# Tuning a minibinder against a bacterial sulfurtransferase

The target is a bacterial sulfurtransferase, or possibly one domain of it. The binder is a helical protein of 63 residues.

Target sequence: MQTNPFAIRTEYVDVDGKPVATDQEGYIQDMSQWSEGFARAQAAKEGLELTSEHWDVIHYIRAHYEKHSVQAQVRDMIKHFAKTWGPEHGNNRHLHDIFPKGGPQKQGNRLAGVRRTKGEH

Starting binder: SNPPSARDIFIINEKERLERRYHRLLAAGPSSPADAAELRRVKEAYLAYDDLYLEFLARRAAQ

Folding the sequences together gives this model.
């Protein structure tokens, strides 16, 4: 049996019969393989049921990254969602409540298929 | 860009420490009322420092 000493710690999420690679924390390895099916499968793996607010955040993160090639800032998400959801839901606490495993930045980036960066929020 | 103040460094370090503790408690899952109370306390502390951290980031963006 041959082992690859350079094998990264890769995990897979099944998306309609196709394996999509992630790291051990659930961040997608190849952003071009992202789909809404990936987001649902990864969320299920993390024990999260996606609601309309979750999809709003996922789509916001992806749209921001597609336009700017950098991650969305949490403070800008708060400003945006305070306008669209109202201040009672568009705030840091609510974003962390609906994304309990790392907040809107870490858990949101995993679900949105945006790669991990240090010191994310 | 100016270096962070000593207070800013303290806030950053506490935010990161509390974030790690919060995630560890989430992963373990509360198994008793005491565990659930501890999770709530740590979440509240983490969010308090995260709010201060967001203020720090806003100040740096204005520089």
């Amino acid at each position: 049996m041959q082992t690859n000493p350079f094998a990264i710690r890769t995990e897979y999420v099944d998306v309609d019969g196709k394996p999509v690679a992630t790291d051990q924390e659930g961040y997608i390895q190849d952003m071009s393989q992202w789909s809404e099916g990936f987001a649902r499968a990864q969320a299920a793996k993390e024990g999260l049921e996606l609601t309309s607010e979750h999809w709003d955040v996922i789509h916001y993160i992806r749209a921001h990254y597609e336009k700017h090639s950098v991650q969305a800032q949490v403070r800008d998400m708060i400003k945006h969602f305070a306008k669209t959801w109202g201040p009672e839901h568009g705030n840091n606490r609510h974003l962390h409540d609906i994304f309990p495993k790392g907040g809107p930045q870490k858990q949101g980036n995993r679900l949105a298929g945006v790669r991990r960066t240090k010191g994310e929020h | 860009s100016n270096p962070p103040s000593a207070r800013d460094i303290f806030i950053i370090n506490e935010k990161e420490r509390l974030e790690r503790r919060y995630h560890r408690l989430l992963a373990a899952g509360p198994s008793s009322p005491a565990d659930a109370a501890e999770l709530r306390r740590v979440k509240e502390a983490y969010l308090a420092y995260d709010d201060l951290y967001l203020e720090f980031l806003a100040r740096r963006a204005a520089q």

The site combines helical target residues (Val74, Arg75, Ile78, Asn92, Arg93, His96, Asp97 and Lys106) with a loop running from Phe99 to Gly103 and the terminal His121. Every residue numbered 74 or higher below belongs to the target, and the rest belong to the binder.

All structures and binding effects here are model predictions, so experiments could tell a different story. Each candidate adds mutations to the reference, the best design so far, which is initially the starting binder.

## 1. Positions 19 and 53

Tryptophan in place of Glu19, with glutamine in place of Tyr53, is predicted to destabilize the complex. In the reference, Glu19 on the first helix forms a salt bridge with the target's Lys106, while Tyr53 on the second rests against His121. The mutations remove a charge and an aromatic surface, but the candidate's placement is too uncertain to show which matters.

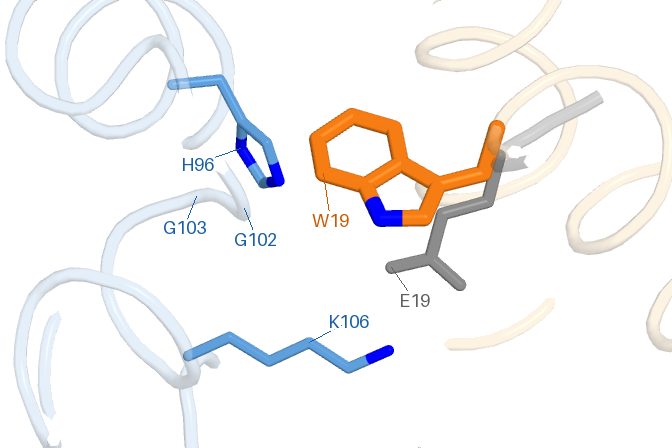
Tryptophan (orange) in place of Glu19 (gray), with the target's His96, Gly102, Gly103 and Lys106 in blue. These views use one predicted model apiece and draw its polar contacts as dashes; the description keeps to bonds found in a majority of the models.

## 2. Positions 19 and 47

Arginine in place of Glu19 and glycine in place of Leu47 are together predicted to destabilize the complex severely. No reliable binding arrangement emerges. Arginine could repel the target's Lys106, while glycine removes the side chain that lay against Arg93 and His96 and tends to weaken helices.

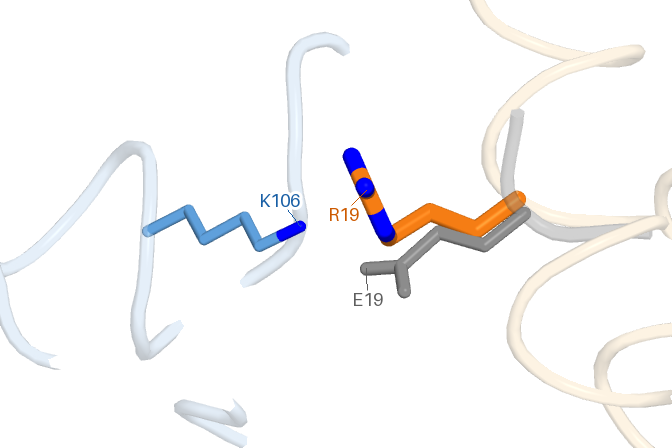
Arginine in place of Glu19, overlaid on the reference pose, with the target's Lys106.

## 3. Positions 15 and 43

With tyrosine in place of Lys15 and methionine in place of Lys43, the complex is predicted to be less stable. Lys15 touched and hydrogen-bonded to the target's His121, and Lys43 paired with Asp97. Neutral methionine cannot maintain that salt bridge, a plausible cost, though the new interface is unresolved.

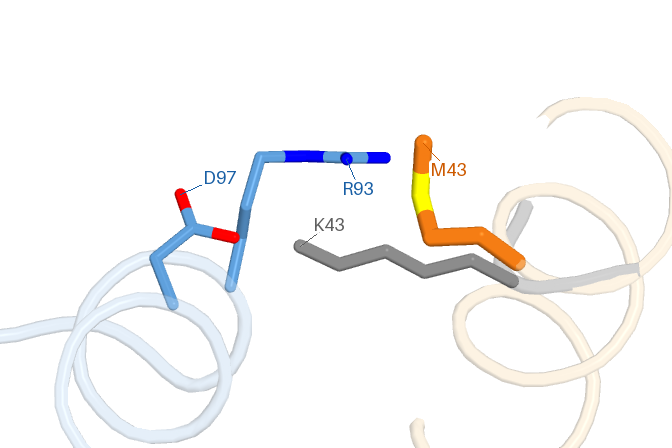
Methionine in place of Lys43, overlaid on the reference pose, with the target's Arg93 and Asp97.

## 4. Positions 19, 44 and 53

This candidate has aspartate in place of both Glu19 and Glu44, plus leucine in place of Tyr53, and is predicted to destabilize the complex. The shorter acids keep their charge but may struggle to reach the target's Lys106 and Arg93, and leucine lacks the ring that met His121. Without a dependable pose, these explanations remain tentative.

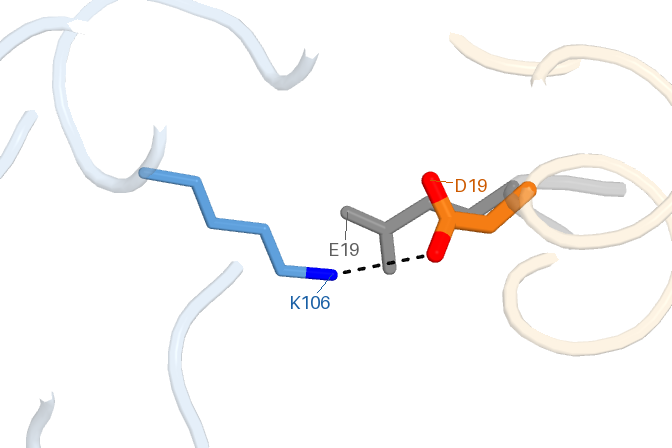
Aspartate in place of Glu19, with the target's Lys106.

## 5. Position 50

Serine in place of Asp50 leaves predicted stability essentially unchanged. On the second helix, aspartate hydrogen-bonds to the target's Asn92 and His121, whereas serine keeps only the Asn92 bond. Neither the charge nor the link to His121 seems essential here. The reference stands.

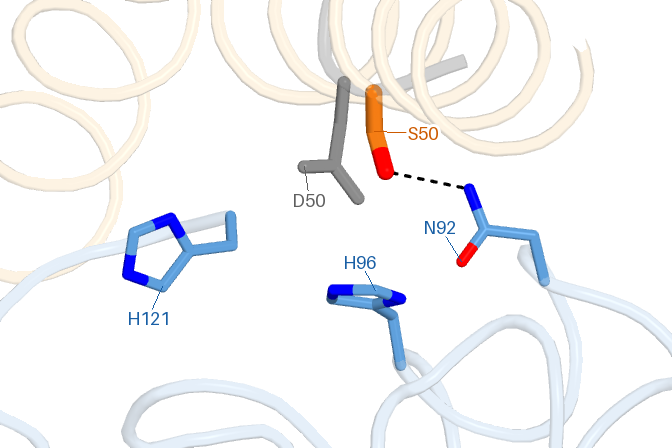
Serine in place of Asp50, with the target's Asn92, His96 and His121.

## 6. Positions 19, 50 and 57

Strong destabilization is predicted for phenylalanine in place of Glu19, asparagine in place of Asp50 and glutamine in place of Leu57. Phenylalanine cannot form the Lys106 salt bridge, asparagine alters the hydrogen bonding available to Asn92 and His121, and glutamine replaces a leucine that only grazed Arg75. The binder has no well-defined placement, and the effects cannot be separated.

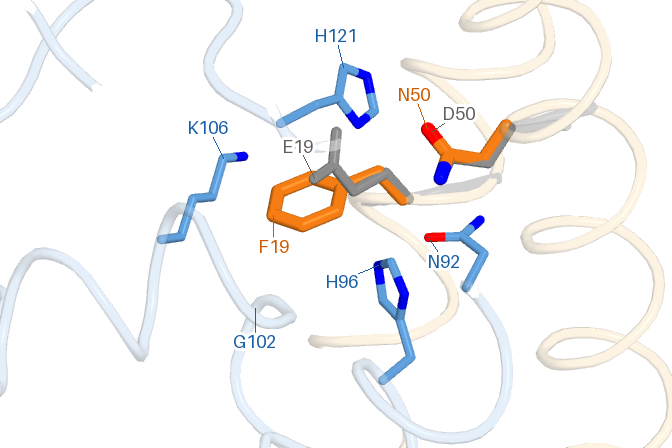
Phenylalanine in place of Glu19 and asparagine in place of Asp50, overlaid on the reference pose, with the target's Asn92, His96, Gly102, Lys106 and His121.

## 7. Position 26

Alanine in place of Leu26 is predicted to have little effect on the complex. This first-helix leucine only brushes the target's Pro100, and alanine similarly skims Pro100 and Lys101. There is apparently little packing to lose, and the reference is retained.

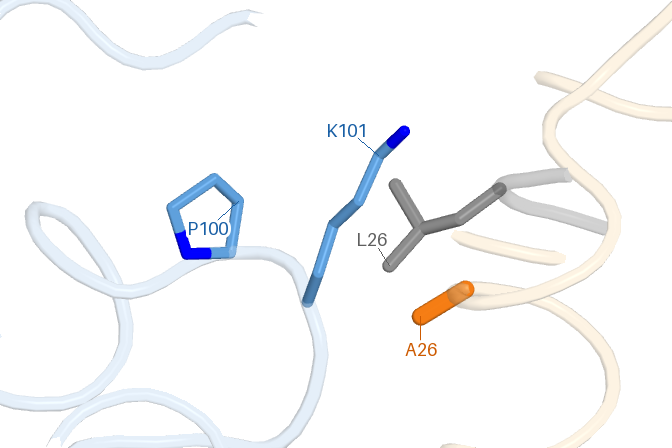
Alanine in place of Leu26, with the target's Pro100 and Lys101.

## 8. Positions 15 and 46

Arginine in place of Lys15, with phenylalanine in place of Tyr46, is predicted to stabilize the complex. Arg15 gives up the His121 contacts and finds no lasting partner. On the second helix, Phe46 settles against the target's His96, which tyrosine hardly reached. Asp50 also gains a hydrogen bond to His96, while Leu54 leaves Asn92.

Closer engagement of His96 may explain the gain, although neither mutation is tested alone. Both enter the new reference.

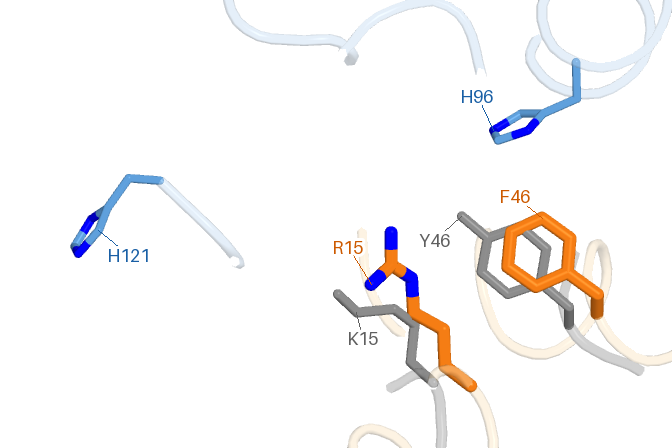
Phenylalanine in place of Tyr46 and arginine in place of Lys15, with the target's His96 and His121.

## 9. Position 50

Methionine in place of Asp50 is predicted to destabilize the complex markedly. Hydrogen bonds to the target's Asn92 and His96 give way to packing against Val74 and Asn92. Elsewhere, Leu54 moves from Val74 to Arg75, the Leu47 backbone hydrogen-bonds to Asn92, and His23 meets Lys106, which loses its salt bridge to Glu19. In this setting, the new contacts apparently fail to repay the lost polar ones.

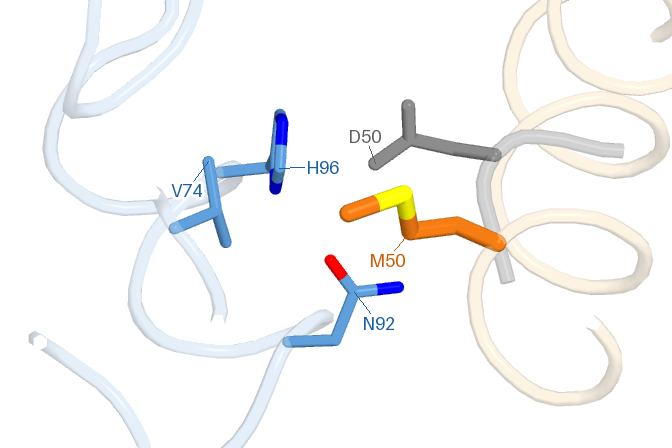
Methionine in place of Asp50, with the target's Val74, Asn92 and His96.

## 10. Position 26

For isoleucine in place of Leu26, the prediction is a less stable complex. Leucine packs against the target's Pro100 in the current reference, and isoleucine does too. The binder's Lys43 now lies near the similarly charged Arg93, which may be unfavorable, but the contacts at position 26 do not explain the decline.

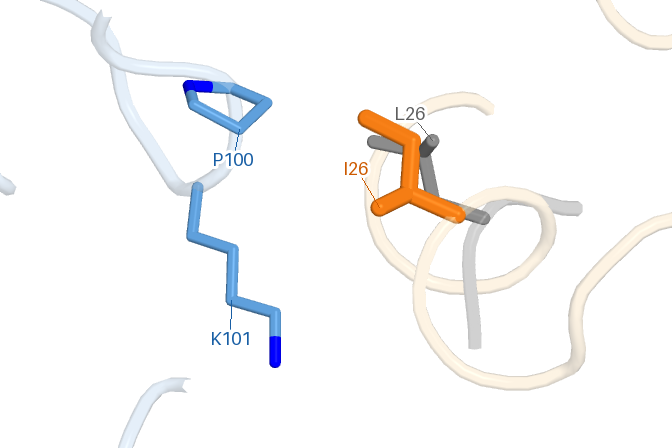
Isoleucine in place of Leu26, with the target's Pro100 and Lys101.

## 11. Positions 51, 54 and 57

Tryptophan in place of Asp51, arginine in place of Leu54 and histidine in place of Leu57 are predicted to destabilize the complex greatly. Asp51 hydrogen-bonded to the target's Asn92, Leu54 covered Val74, and Leu57 had no consistent partner. The candidate cannot be placed reliably, but added bulk near Asn92 and a positive charge near Arg75 are plausible problems.

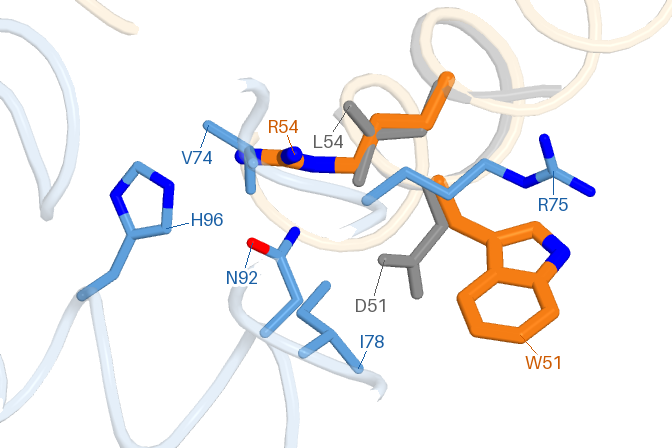
Tryptophan in place of Asp51 and arginine in place of Leu54, overlaid on the reference pose, with the target's Val74, Arg75, Ile78, Asn92 and His96.

## 12. Position 50

Glutamate in place of Asp50 brings a large predicted destabilization and leaves the binding arrangement uncertain. The charge is the same, but the side chain is one carbon longer. That may misplace the carboxylate that hydrogen-bonded to the target's Asn92 and His96.

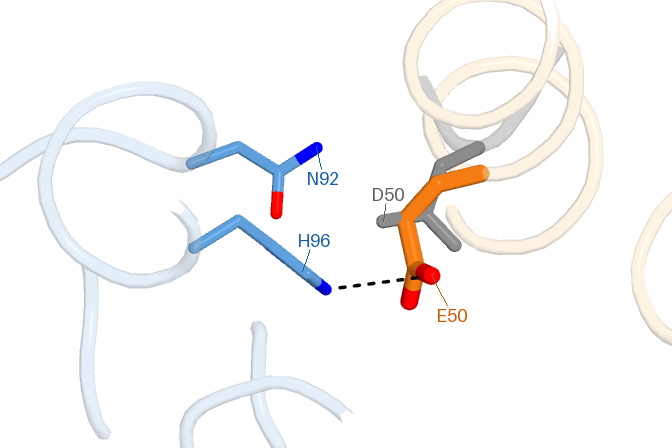
Glutamate in place of Asp50, with the target's Asn92 and His96.

## 13. Position 23

Asparagine in place of His23 is predicted to stabilize the complex. From the first helix, histidine lay against the target's Lys101 and hydrogen-bonded to the Gly102 backbone. Asparagine makes no persistent contact, but Leu26 now packs against Lys101. The smaller residue may let the loop sit more comfortably, though the contacts alone do not establish why. This candidate becomes the reference.

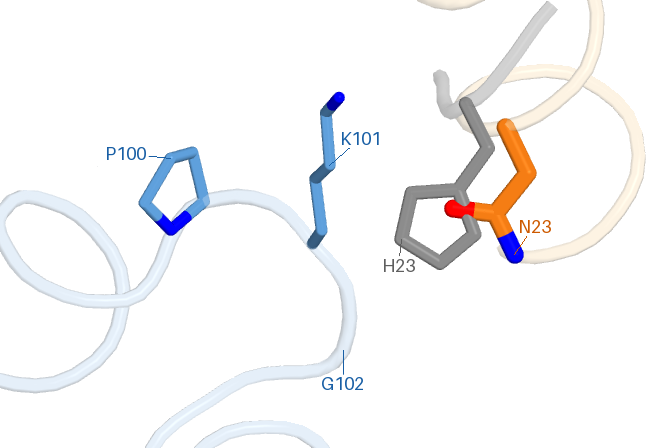
Asparagine in place of His23, with the target's Pro100, Lys101 and Gly102.

## 14. Positions 22, 26 and 50

Tryptophan in place of Tyr22, isoleucine in place of Leu26 and methionine in place of Asp50 are jointly predicted to stabilize the complex. Tyrosine scarcely met the target's Pro100, whereas the larger indole lies against His96, Gly102 and Gly103. Glycines leave backbone exposed, which suits a flat ring. Ile26 maintains the Lys101 contact.

Met50 again trades hydrogen bonds for packing against Val74 and Asn92. Leu54 shifts from Val74 to Arg75 and Ile78, the Leu47 backbone bonds to Asn92, and the Glu19 salt bridge disappears.

Ile26 and Met50 were each unfavorable alone in an earlier reference. Trp22 may outweigh their costs, or the new surroundings, including Asn23, may change their effects. All three mutations are carried forward.

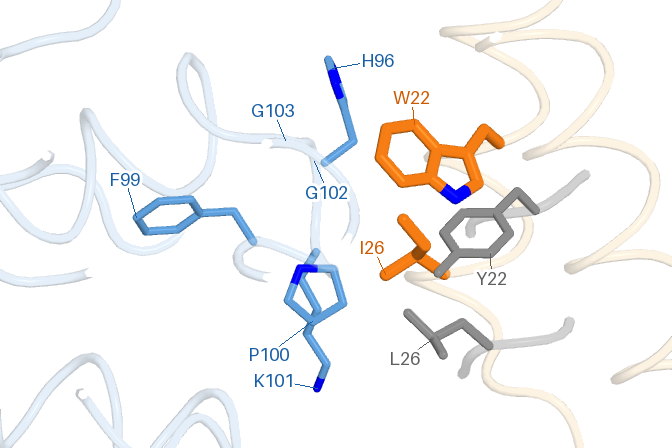
Tryptophan in place of Tyr22 and isoleucine in place of Leu26, with the target's His96 and loop residues Phe99 to Gly103.

## 15. Positions 26, 44 and 47

The complex is predicted to be much less stable with leucine in place of Ile26, tryptophan in place of Glu44 and tyrosine in place of Leu47. No trustworthy pose results. Leucine has reached the target's Lys101 before, so suspicion falls on the others: tryptophan forfeits the Arg93 salt bridge, and tyrosine may crowd the spot where Leu47 met Asn92, Arg93 and His96.

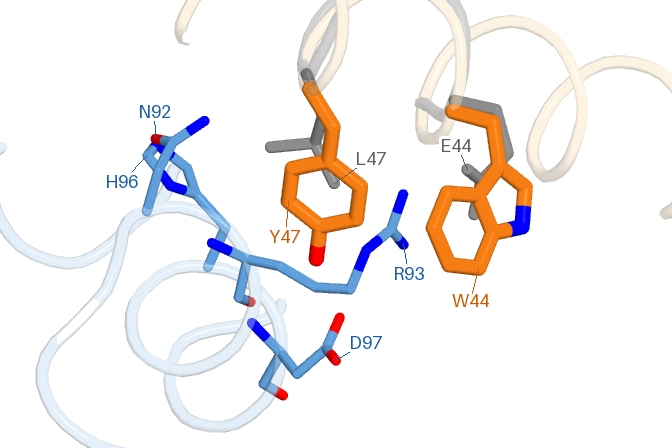
Tyrosine in place of Leu47 and tryptophan in place of Glu44, overlaid on the reference pose, with the target's Asn92, Arg93, His96 and Asp97.

## 16. Position 43

Arginine in place of Lys43 is predicted to destabilize the complex sharply. The salt bridge to the target's Asp97 survives, but the broader charged group comes close to Arg93, and the Leu47 backbone loses its bond to Asn92. Repulsion may be disturbing the fit.

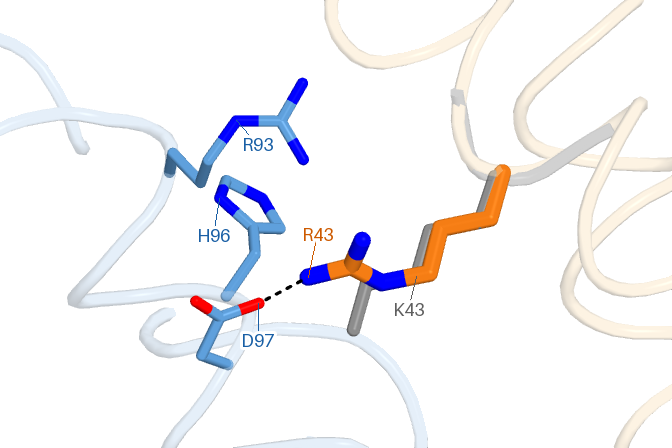
Arginine in place of Lys43, with the target's Arg93, His96 and Asp97.

## What this target wants from a binder

Candidate 14 is the best overall, with a confidently modelled interface and a complex predicted to be far more stable than the starting one. It carries Arg15, Trp22, Asn23, Ile26, Phe46 and Met50.

Final binder: SNPPSARDIFIINERERLERRWNRLIAAGPSSPADAAELRRVKEAFLAYMDLYLEFLARRAAQ

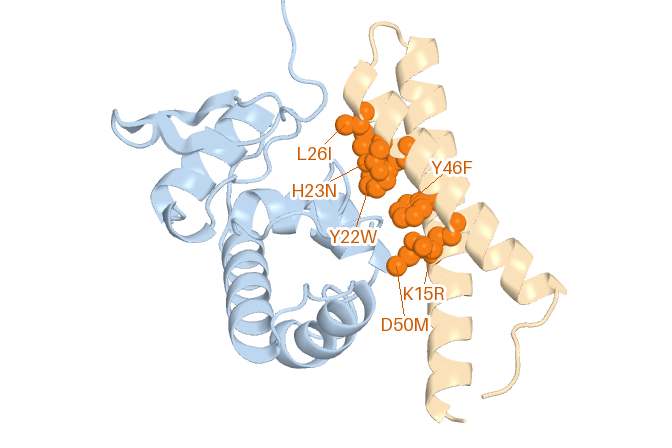
The final complex, with the target pale blue, the binder pale orange and side chains that differ from the start as orange spheres.

The predictions favor nonpolar packing around the target's His96, supplied by aromatic residues at binder positions 22 and 46 and leucine at 47. Beside the loop, they favor asparagine over histidine at 23, with an aliphatic residue at 26 meeting Lys101. Met50, Leu54 and Leu57 cover the patch formed by Val74, Arg75 and Ile78, although methionine is favored only in combination.

The favored polar contacts pair Lys43 with the target's Asp97, Glu44 with Arg93, and Asp51 with Asn92. The starting contacts to Lys106 and His121 appear dispensable.

The predictions argue against arginine at 43 and glutamate at 50, even though both preserve charge. Less directly, since the mutations came in groups, they discourage glycine or tyrosine at 47, replacing the acids at 44 and 51 with bulky rings, and putting a positive charge at 54.